Designing a minibinder against an ArsR family regulator

A tryptophan, with its broad indole ring, was the most distinctive residue of this largely helical site on an ArsR family transcriptional regulator from Alteromonadaceae.

Target sequence: MYLMAVNSPMDIFQVLSDPHRRRLISLLKQDGSMSLKALSEGTDISRQAVTKHLNKLIQVKLVYAEFQGRVKVHTLNDQALLPVYQWLSPFARQWQHRLDNLDEFLNQENPNE

The starting design was a 68-residue minibinder with two helices joined by a loop.

Starting sequence: SRKEIRRILKEKVDELKEKLAAKVEKLEEAVAAAGEGDGDLASAVVELPDAFDEIASFLEEAARILSQ

Backbone model:
Amino acid sequence: MYLMAVNSPMDIFQVLSDPHRRRLISLLKQDGSMSLKALSEGTDISRQAVTKHLNKLIQVKLVYAEFQGRVKVHTLNDQALLPVYQWLSPFARQWQHRLDNLDEFLNQENPNE
Amino acid sequence: SRKEIRRILKEKVDELKEKLAAKVEKLEEAVAAAGEGDGDLASAVVELPDAFDEIASFLEEAARILSQ
């Protein structure tokens, strides 16, 4: 069951839920701009699979590709997550509220048996 | 026992409230740093969905237990 949405358009959380894509993001954060070869060497999946994951990251604009000389490199655009944060913060407060409600229920209800 | 079950649920609620508050604070700090180009938005954003999943699973189970 998806936490975020049912029948919604693909969002950044769906992209980030995959552990291989999270590893690619970590490599880009740590090492800066990287070629496909370098990213593939940092993972345990095929170069073809890495390309598919990179395309999804590019689609949500978390990664962009450019040439440095003759080599195509990929760079993390961390700020692409800012609108996602702005959309998510009311939901985080909603979850806080739901936890508070259960907490209050457990504090006030007498065990009935 | 019902008293023990309630105590366990209460302890987990307290744990999850603290965990969620910490992750929201981490995300807010990352947003404040985003203008510097070296923020940690990716890490902070990923951690929130994990927390949401954990809380959703707990609330579903708690509702099942408490409805008996």

Every structure and every effect on binding described here came from computation, not experiment. Each trial made substitutions in the best binder so far, called the reference, and only an improvement replaced it.

1. A42R replaced an alanine in the binder's second helix whose backbone hydrogen-bonded to the target's Asp78. The variant seemed, by prediction, to bind less strongly than the reference. It had no reliable placement on the target. Arginine may have been too bulky for so close an approach.

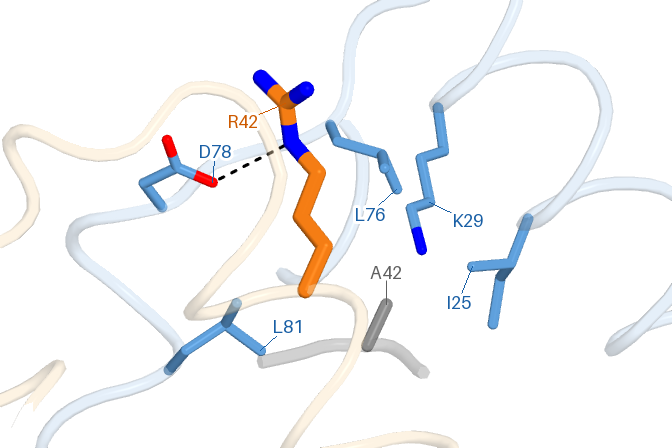
A42R near the target's Lys29 and Asp78, with the old side chain gray, the new one orange and target residues blue. Here and below, any dashes link polar atoms that lie close in one sampled model; the text follows the consensus of the predictions, so the two can differ.

2. K3H changed a lysine at the start of the first helix that had no consistent contact with the target. Under this substitution, predicted affinity held steady. The histidine only grazed the target's Asn110, probably too peripheral a contact to matter.

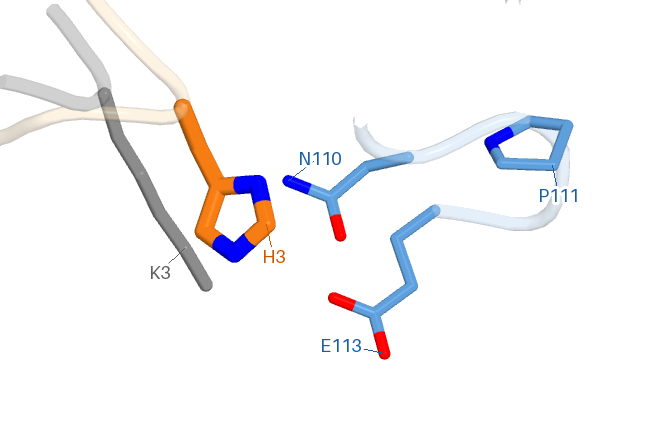
K3H with the target's Asn110, Pro111 and Glu113.

3. L41I altered a second-helix leucine that lay against the target's Asp78 and Leu81 and made a backbone hydrogen bond to Asp78. The modelled binder ended up binding about as well as before. Isoleucine kept those contacts, suggesting that either branching pattern suited this spot.

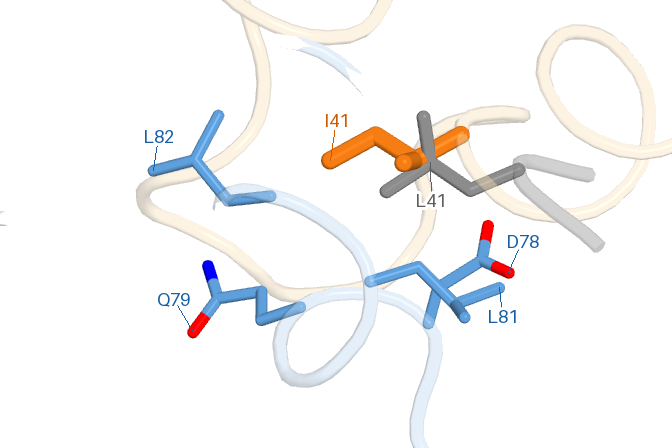
L41I with the target's Asp78, Leu81 and Leu82.

4. K17F replaced a first-helix lysine that rested on the target's Leu99 and formed salt bridges with Asp100 and Asp103. Against the reference, it likely lost on predicted binding. No dependable bound arrangement emerged. Phenylalanine could offer a hydrophobic surface to the leucine, but presumably nothing to replace the charge pairing.

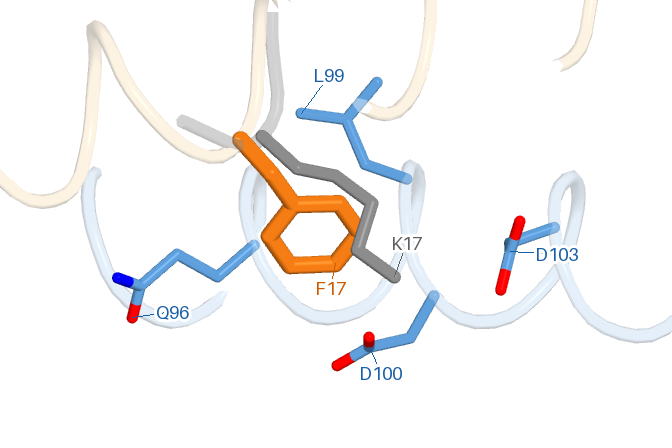
K17F with the target's Leu99, Asp100 and Asp103.

5. V45N put a polar amide in place of a second-helix valine that touched the target's Leu81. Here, computed binding got worse, and the binder's position became uncertain. Asparagine probably paid a price for shedding water beside a hydrophobic surface, and it is also a poor helix former.

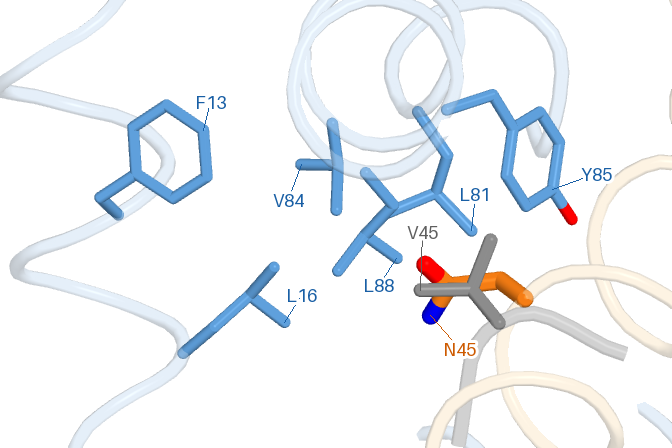
V45N with the target's Leu81, Val84, Tyr85 and Leu88.

6. L20V and F52M changed one residue in each binder helix. Leu20 had touched the target's Trp95 and Gln96, while Phe52 had nestled among the target's Leu88, Phe91, Ala92 and Trp95. The variant appeared to bind less strongly in the prediction, and no trustworthy complex resulted. A shorter side chain and a missing ring may have loosened the fit around the tryptophan, though their effects could not be separated.

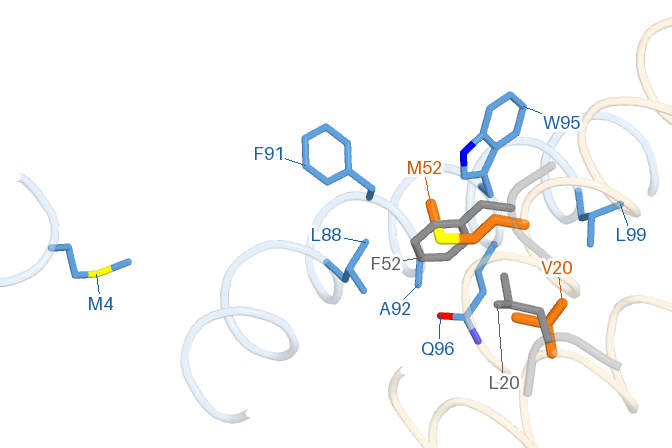
L20V and F52M with the target's Phe91, Ala92, Trp95 and Gln96.

7. D53E lengthened an acidic residue in the second helix that had no stable target contact. Under D53E, expected affinity stayed level. Glutamate also found no lasting partner, which probably explained the tie. Elsewhere, the binder's Lys10 gained a hydrogen bond to the target's Asn107, with no evident benefit.

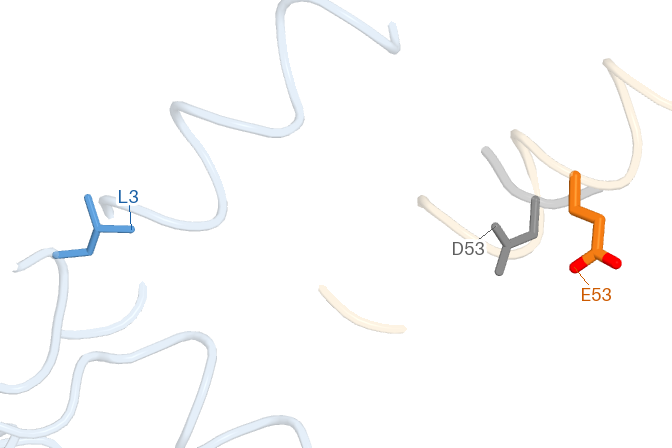
D53E with the target's Leu3.

8. K17N returned to the binder lysine that lay on the target's Leu99 and paired with Asp100 and Asp103. The binder ended up with worse predicted binding and could not be placed with confidence. Since a polar amide and an aromatic ring had both fallen short, lysine's positive charge and reach were the likely missing features.

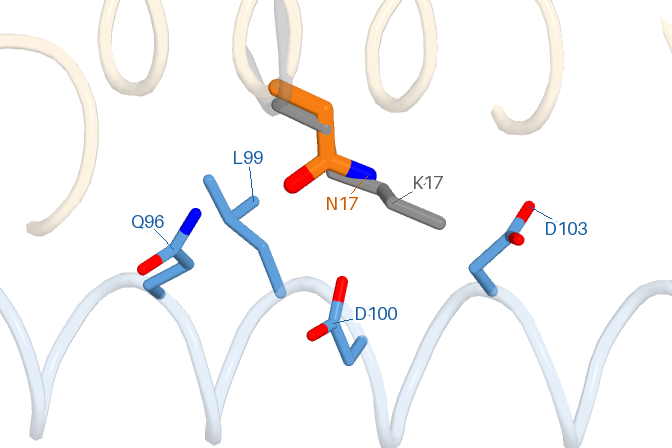
K17N with the target's Leu99, Asp100 and Asp103.

9. A51L enlarged a second-helix alanine that made no regular contact with the target. Against the reference, it likely won on computed binding, and it was carried forward. The leucine itself stayed clear of the target, but the binder's Lys17 now also pressed against the target's Asp103, and the backbone of the binder's Asp40 hydrogen-bonded to the target's Asp78. These small changes did not clearly explain the gain; leucine may have steadied the binder's own fold.

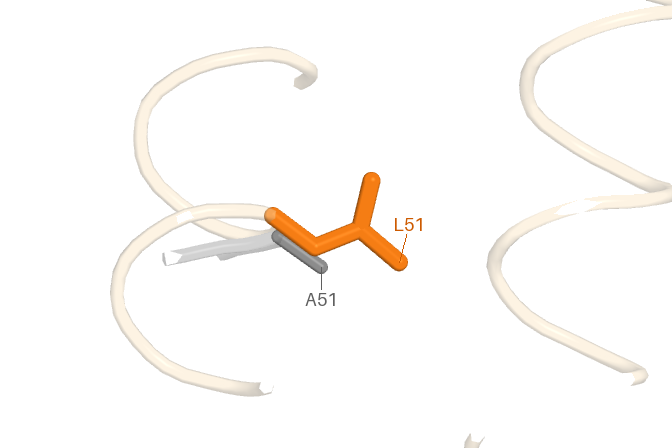
A51L, with no target residue close enough to be drawn.

10. L16D introduced a charge at a first-helix leucine that sat against the target's Leu99. In this case, modelled binding got worse. Aspartate still touched Leu99, and the binder's Ala34 gained contact with the target's Gln79. Proximity was apparently not enough, as a carboxylate is costly to bury against a hydrocarbon side chain.

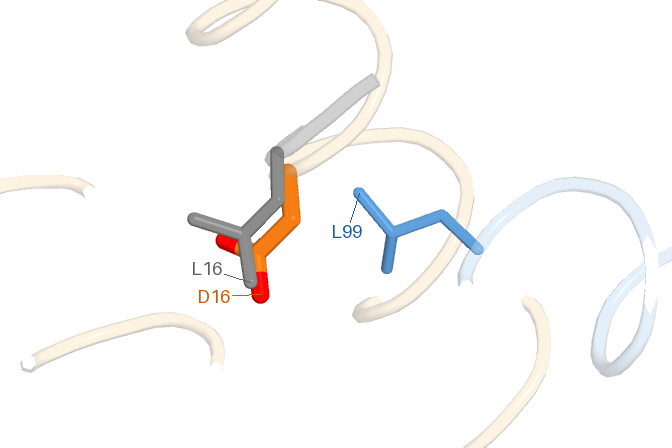
L16D with the target's Leu99.

11. R6K and V13L both lay in the first helix. The binder's Arg6 had leaned on the target's Leu106 and hydrogen-bonded to the backbones of Phe105 and Leu106, while its Val13 had touched the target's Leu102 and Asp103. The variant seemed, in the model, to bind about as strongly as the reference. Lysine traded arginine's contacts for a salt bridge with the target's Glu109, and leucine additionally reached the target's Leu99. Gains and losses, including some at other binder positions, may have cancelled.

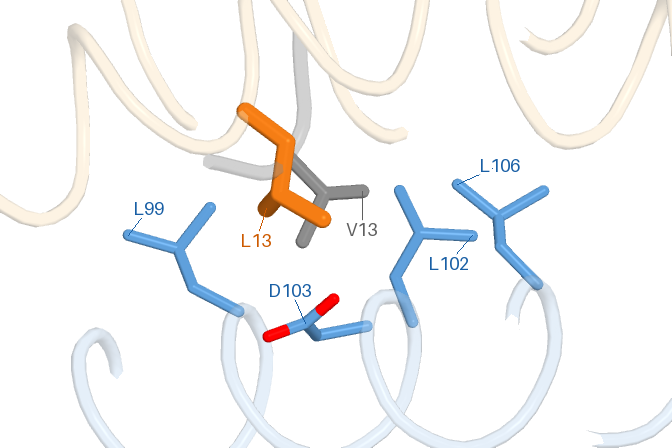
V13L with the target's Leu99, Leu102, Asp103 and Leu106.

12. L20Y and F52L revisited the binder pair around the target's Trp95, where Leu20 also met the target's Gln96 and Phe52 met its Phe91 and Ala92. Under these substitutions, predicted affinity went down sharply, and no credible pose remained. Tyrosine may have crowded one side while leucine underfilled the other. As in trial 6, neither change could be blamed alone.

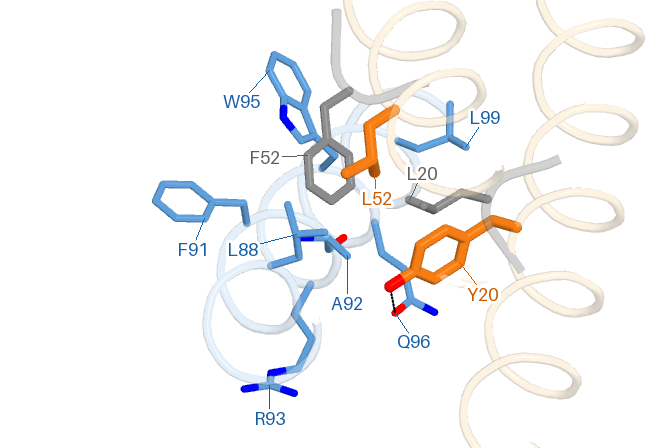
L20Y and F52L with the target's Phe91, Ala92, Trp95 and Gln96.

13. K17I and A56W replaced the binder lysine that contacted the target's Leu99, Asp100 and Asp103, and a second-helix alanine touching the target's Trp95. As for this pair, computed binding ended up worse. Isoleucine still lay against Leu99 and Asp103 but formed no salt bridges, and the new tryptophan contacted Trp95. Loss of charge fitted the earlier results at position 17, although the bulky tryptophan might also have contributed.

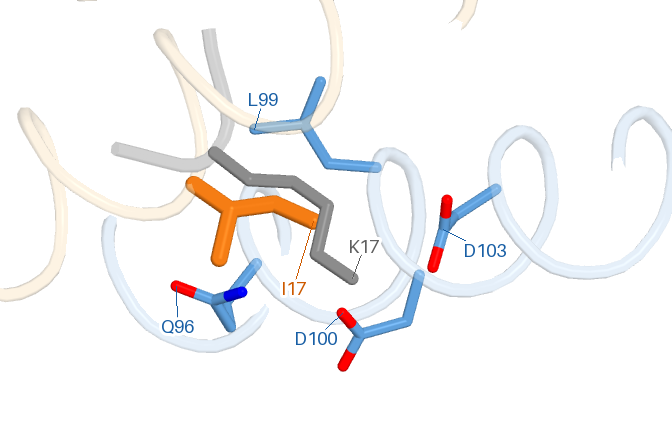
K17I with the target's Leu99, Asp100 and Asp103.

14. V13N placed an amide at the first-helix valine beside the target's Leu102 and Asp103. Against the reference, it likely tied on predicted binding. Asparagine touched the target's Leu99 and Leu102 and hydrogen-bonded to the Leu99 backbone, perhaps offsetting the cost of its polarity. The contacts gained in trial 9 disappeared without apparent penalty, casting further doubt on their importance.

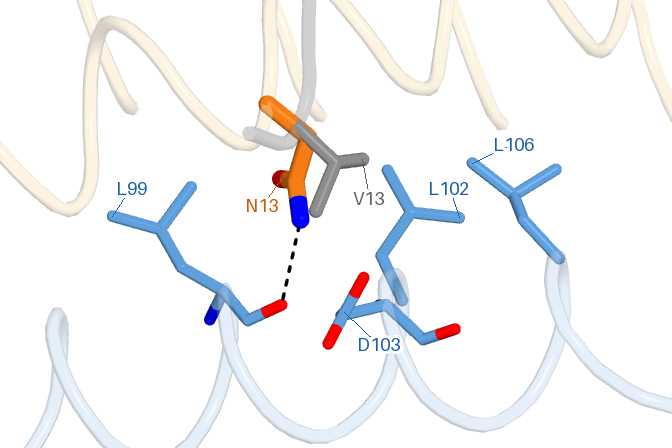
V13N with the target's Leu99, Leu102 and Asp103.

15. L9I and V45Y changed a first-helix leucine touching the target's Leu106 and the second-helix valine that now rested on the target's Val84 and Tyr85. When it came to this pair, modelled binding got worse. Isoleucine kept the Leu106 contact. Tyrosine met the target's Leu16, Arg22 and Val84 and hydrogen-bonded to the Leu16 backbone. Together with V45N, this suggested that position 45 preferred a compact nonpolar residue, though L9I could have shared responsibility.

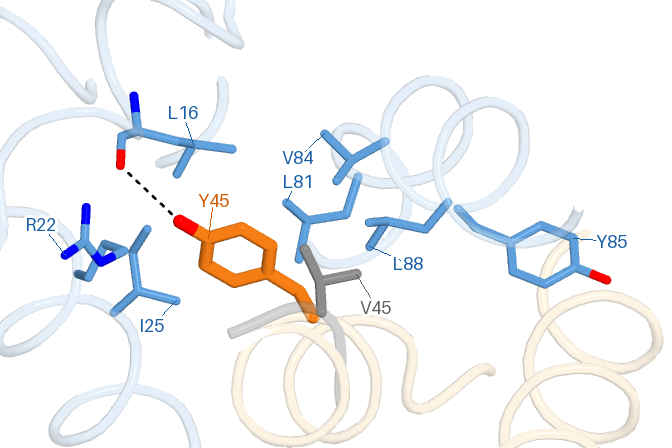
V45Y with the target's Leu16, Arg22, Val84 and Tyr85.

16. V31A trimmed a first-helix valine that lay against the target's Leu82 and Tyr85. The variant was predicted to bind about as strongly as the reference. Alanine kept the contact with Tyr85 but no longer reached Leu82, which suggested that the latter contributed little.

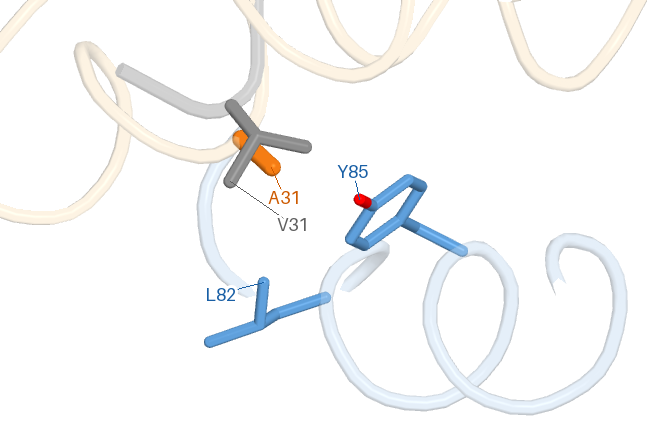
V31A with the target's Leu82 and Tyr85.

17. L27H and L59M replaced a first-helix leucine on the target's Tyr85 and a second-helix leucine on its Trp95, Arg98 and Leu102. Under these substitutions, computed affinity went up, and both joined A51L in the reference. Each new residue kept its predecessor's partners, and the binder's Val45 regained contact with the target's Leu81. Histidine may have suited the tyrosine ring, or flexible methionine may have fitted more snugly, but the contacts did not settle which mattered.

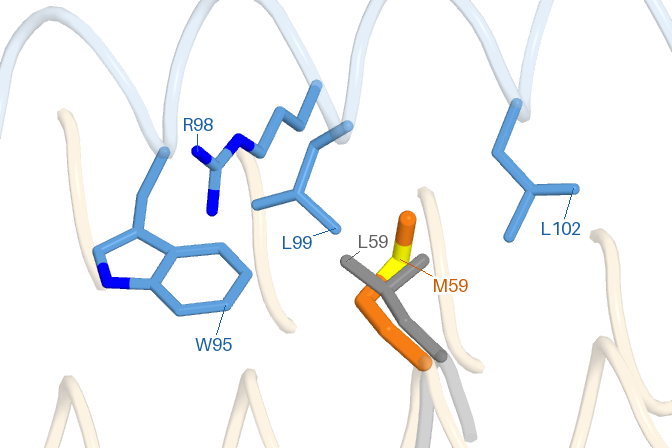
L59M with the target's Trp95, Arg98 and Leu102.

18. P49L replaced a proline within the second helix that touched the target's Leu88. The binder ended up with far better predicted binding and became the reference. Leucine settled against the target's Phe13, Leu16 and Arg22. The binder's Val46 gained contact with the target's Arg22 and Ile25, and its Asp50 formed a salt bridge with Arg22, while its Leu41 and Ala42 released the target's Asp78. Proline lacks a backbone amide hydrogen, so its removal may have let the helix relax and reseat, with leucine filling a hydrophobic patch.

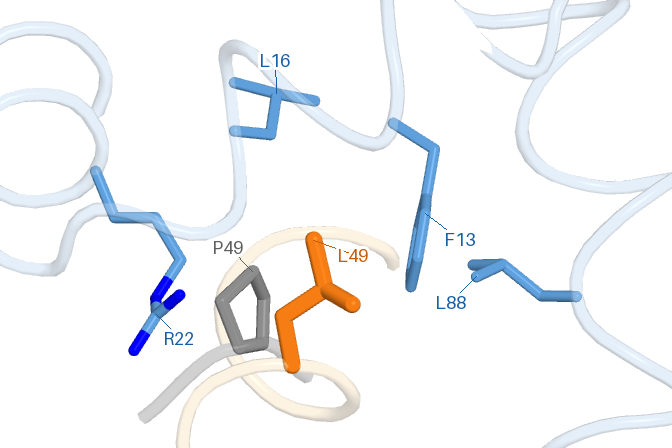
P49L with the target's Phe13, Leu16, Arg22 and Leu88, the old binder laid onto the new pose.

The best design overall carried L27H, P49L, A51L and L59M. Its modelled interface was confident, and it was predicted to bind far better than the starting design.

Final sequence: SRKEIRRILKEKVDELKEKLAAKVEKHEEAVAAAGEGDGDLASAVVELLDLFDEIASFMEEAARILSQ

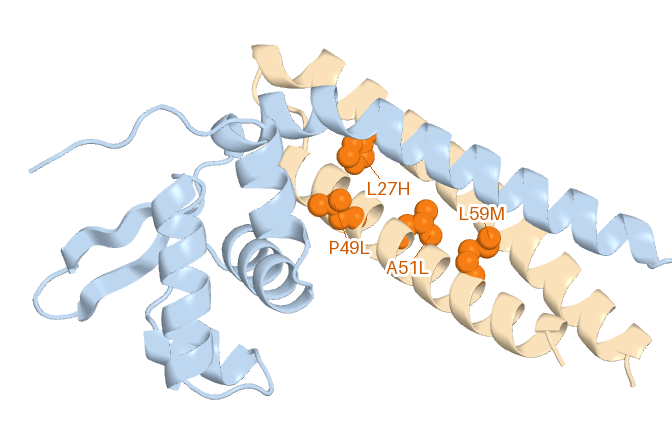
The final complex, with the target pale blue, the binder pale orange and side chains that differ from the start as orange spheres.

The predictions favored a binder that covered the target's hydrophobic surfaces and paired with the charges beside them. Binder Leu20 and Phe52 flanked the target's Trp95, with Met59 close by, and binder Leu16 supplied a nonpolar partner for the target's Leu99. The largest gain came from leucine in place of proline at binder position 49, facing the target's Phe13 and Leu16. Long, positively charged lysine was preferred at binder position 17, opposite the target's Asp100 and Asp103. In the final model, binder Asp50 and Asp53 also paired with the target's Arg22, and binder Asp40 with the target's Lys29. Leu51 helped without a steady target contact, and His27 and Met59 were supported only as a pair.

Binder positions 3, 13, 31, 41 and 53 tolerated the changes tried, all before the second helix shifted. The predictions argued against uncharged residues at binder position 17, aspartate at 16, arginine at 42, asparagine and possibly tyrosine at 45, proline at 49, and reshaping positions 20 and 52 together.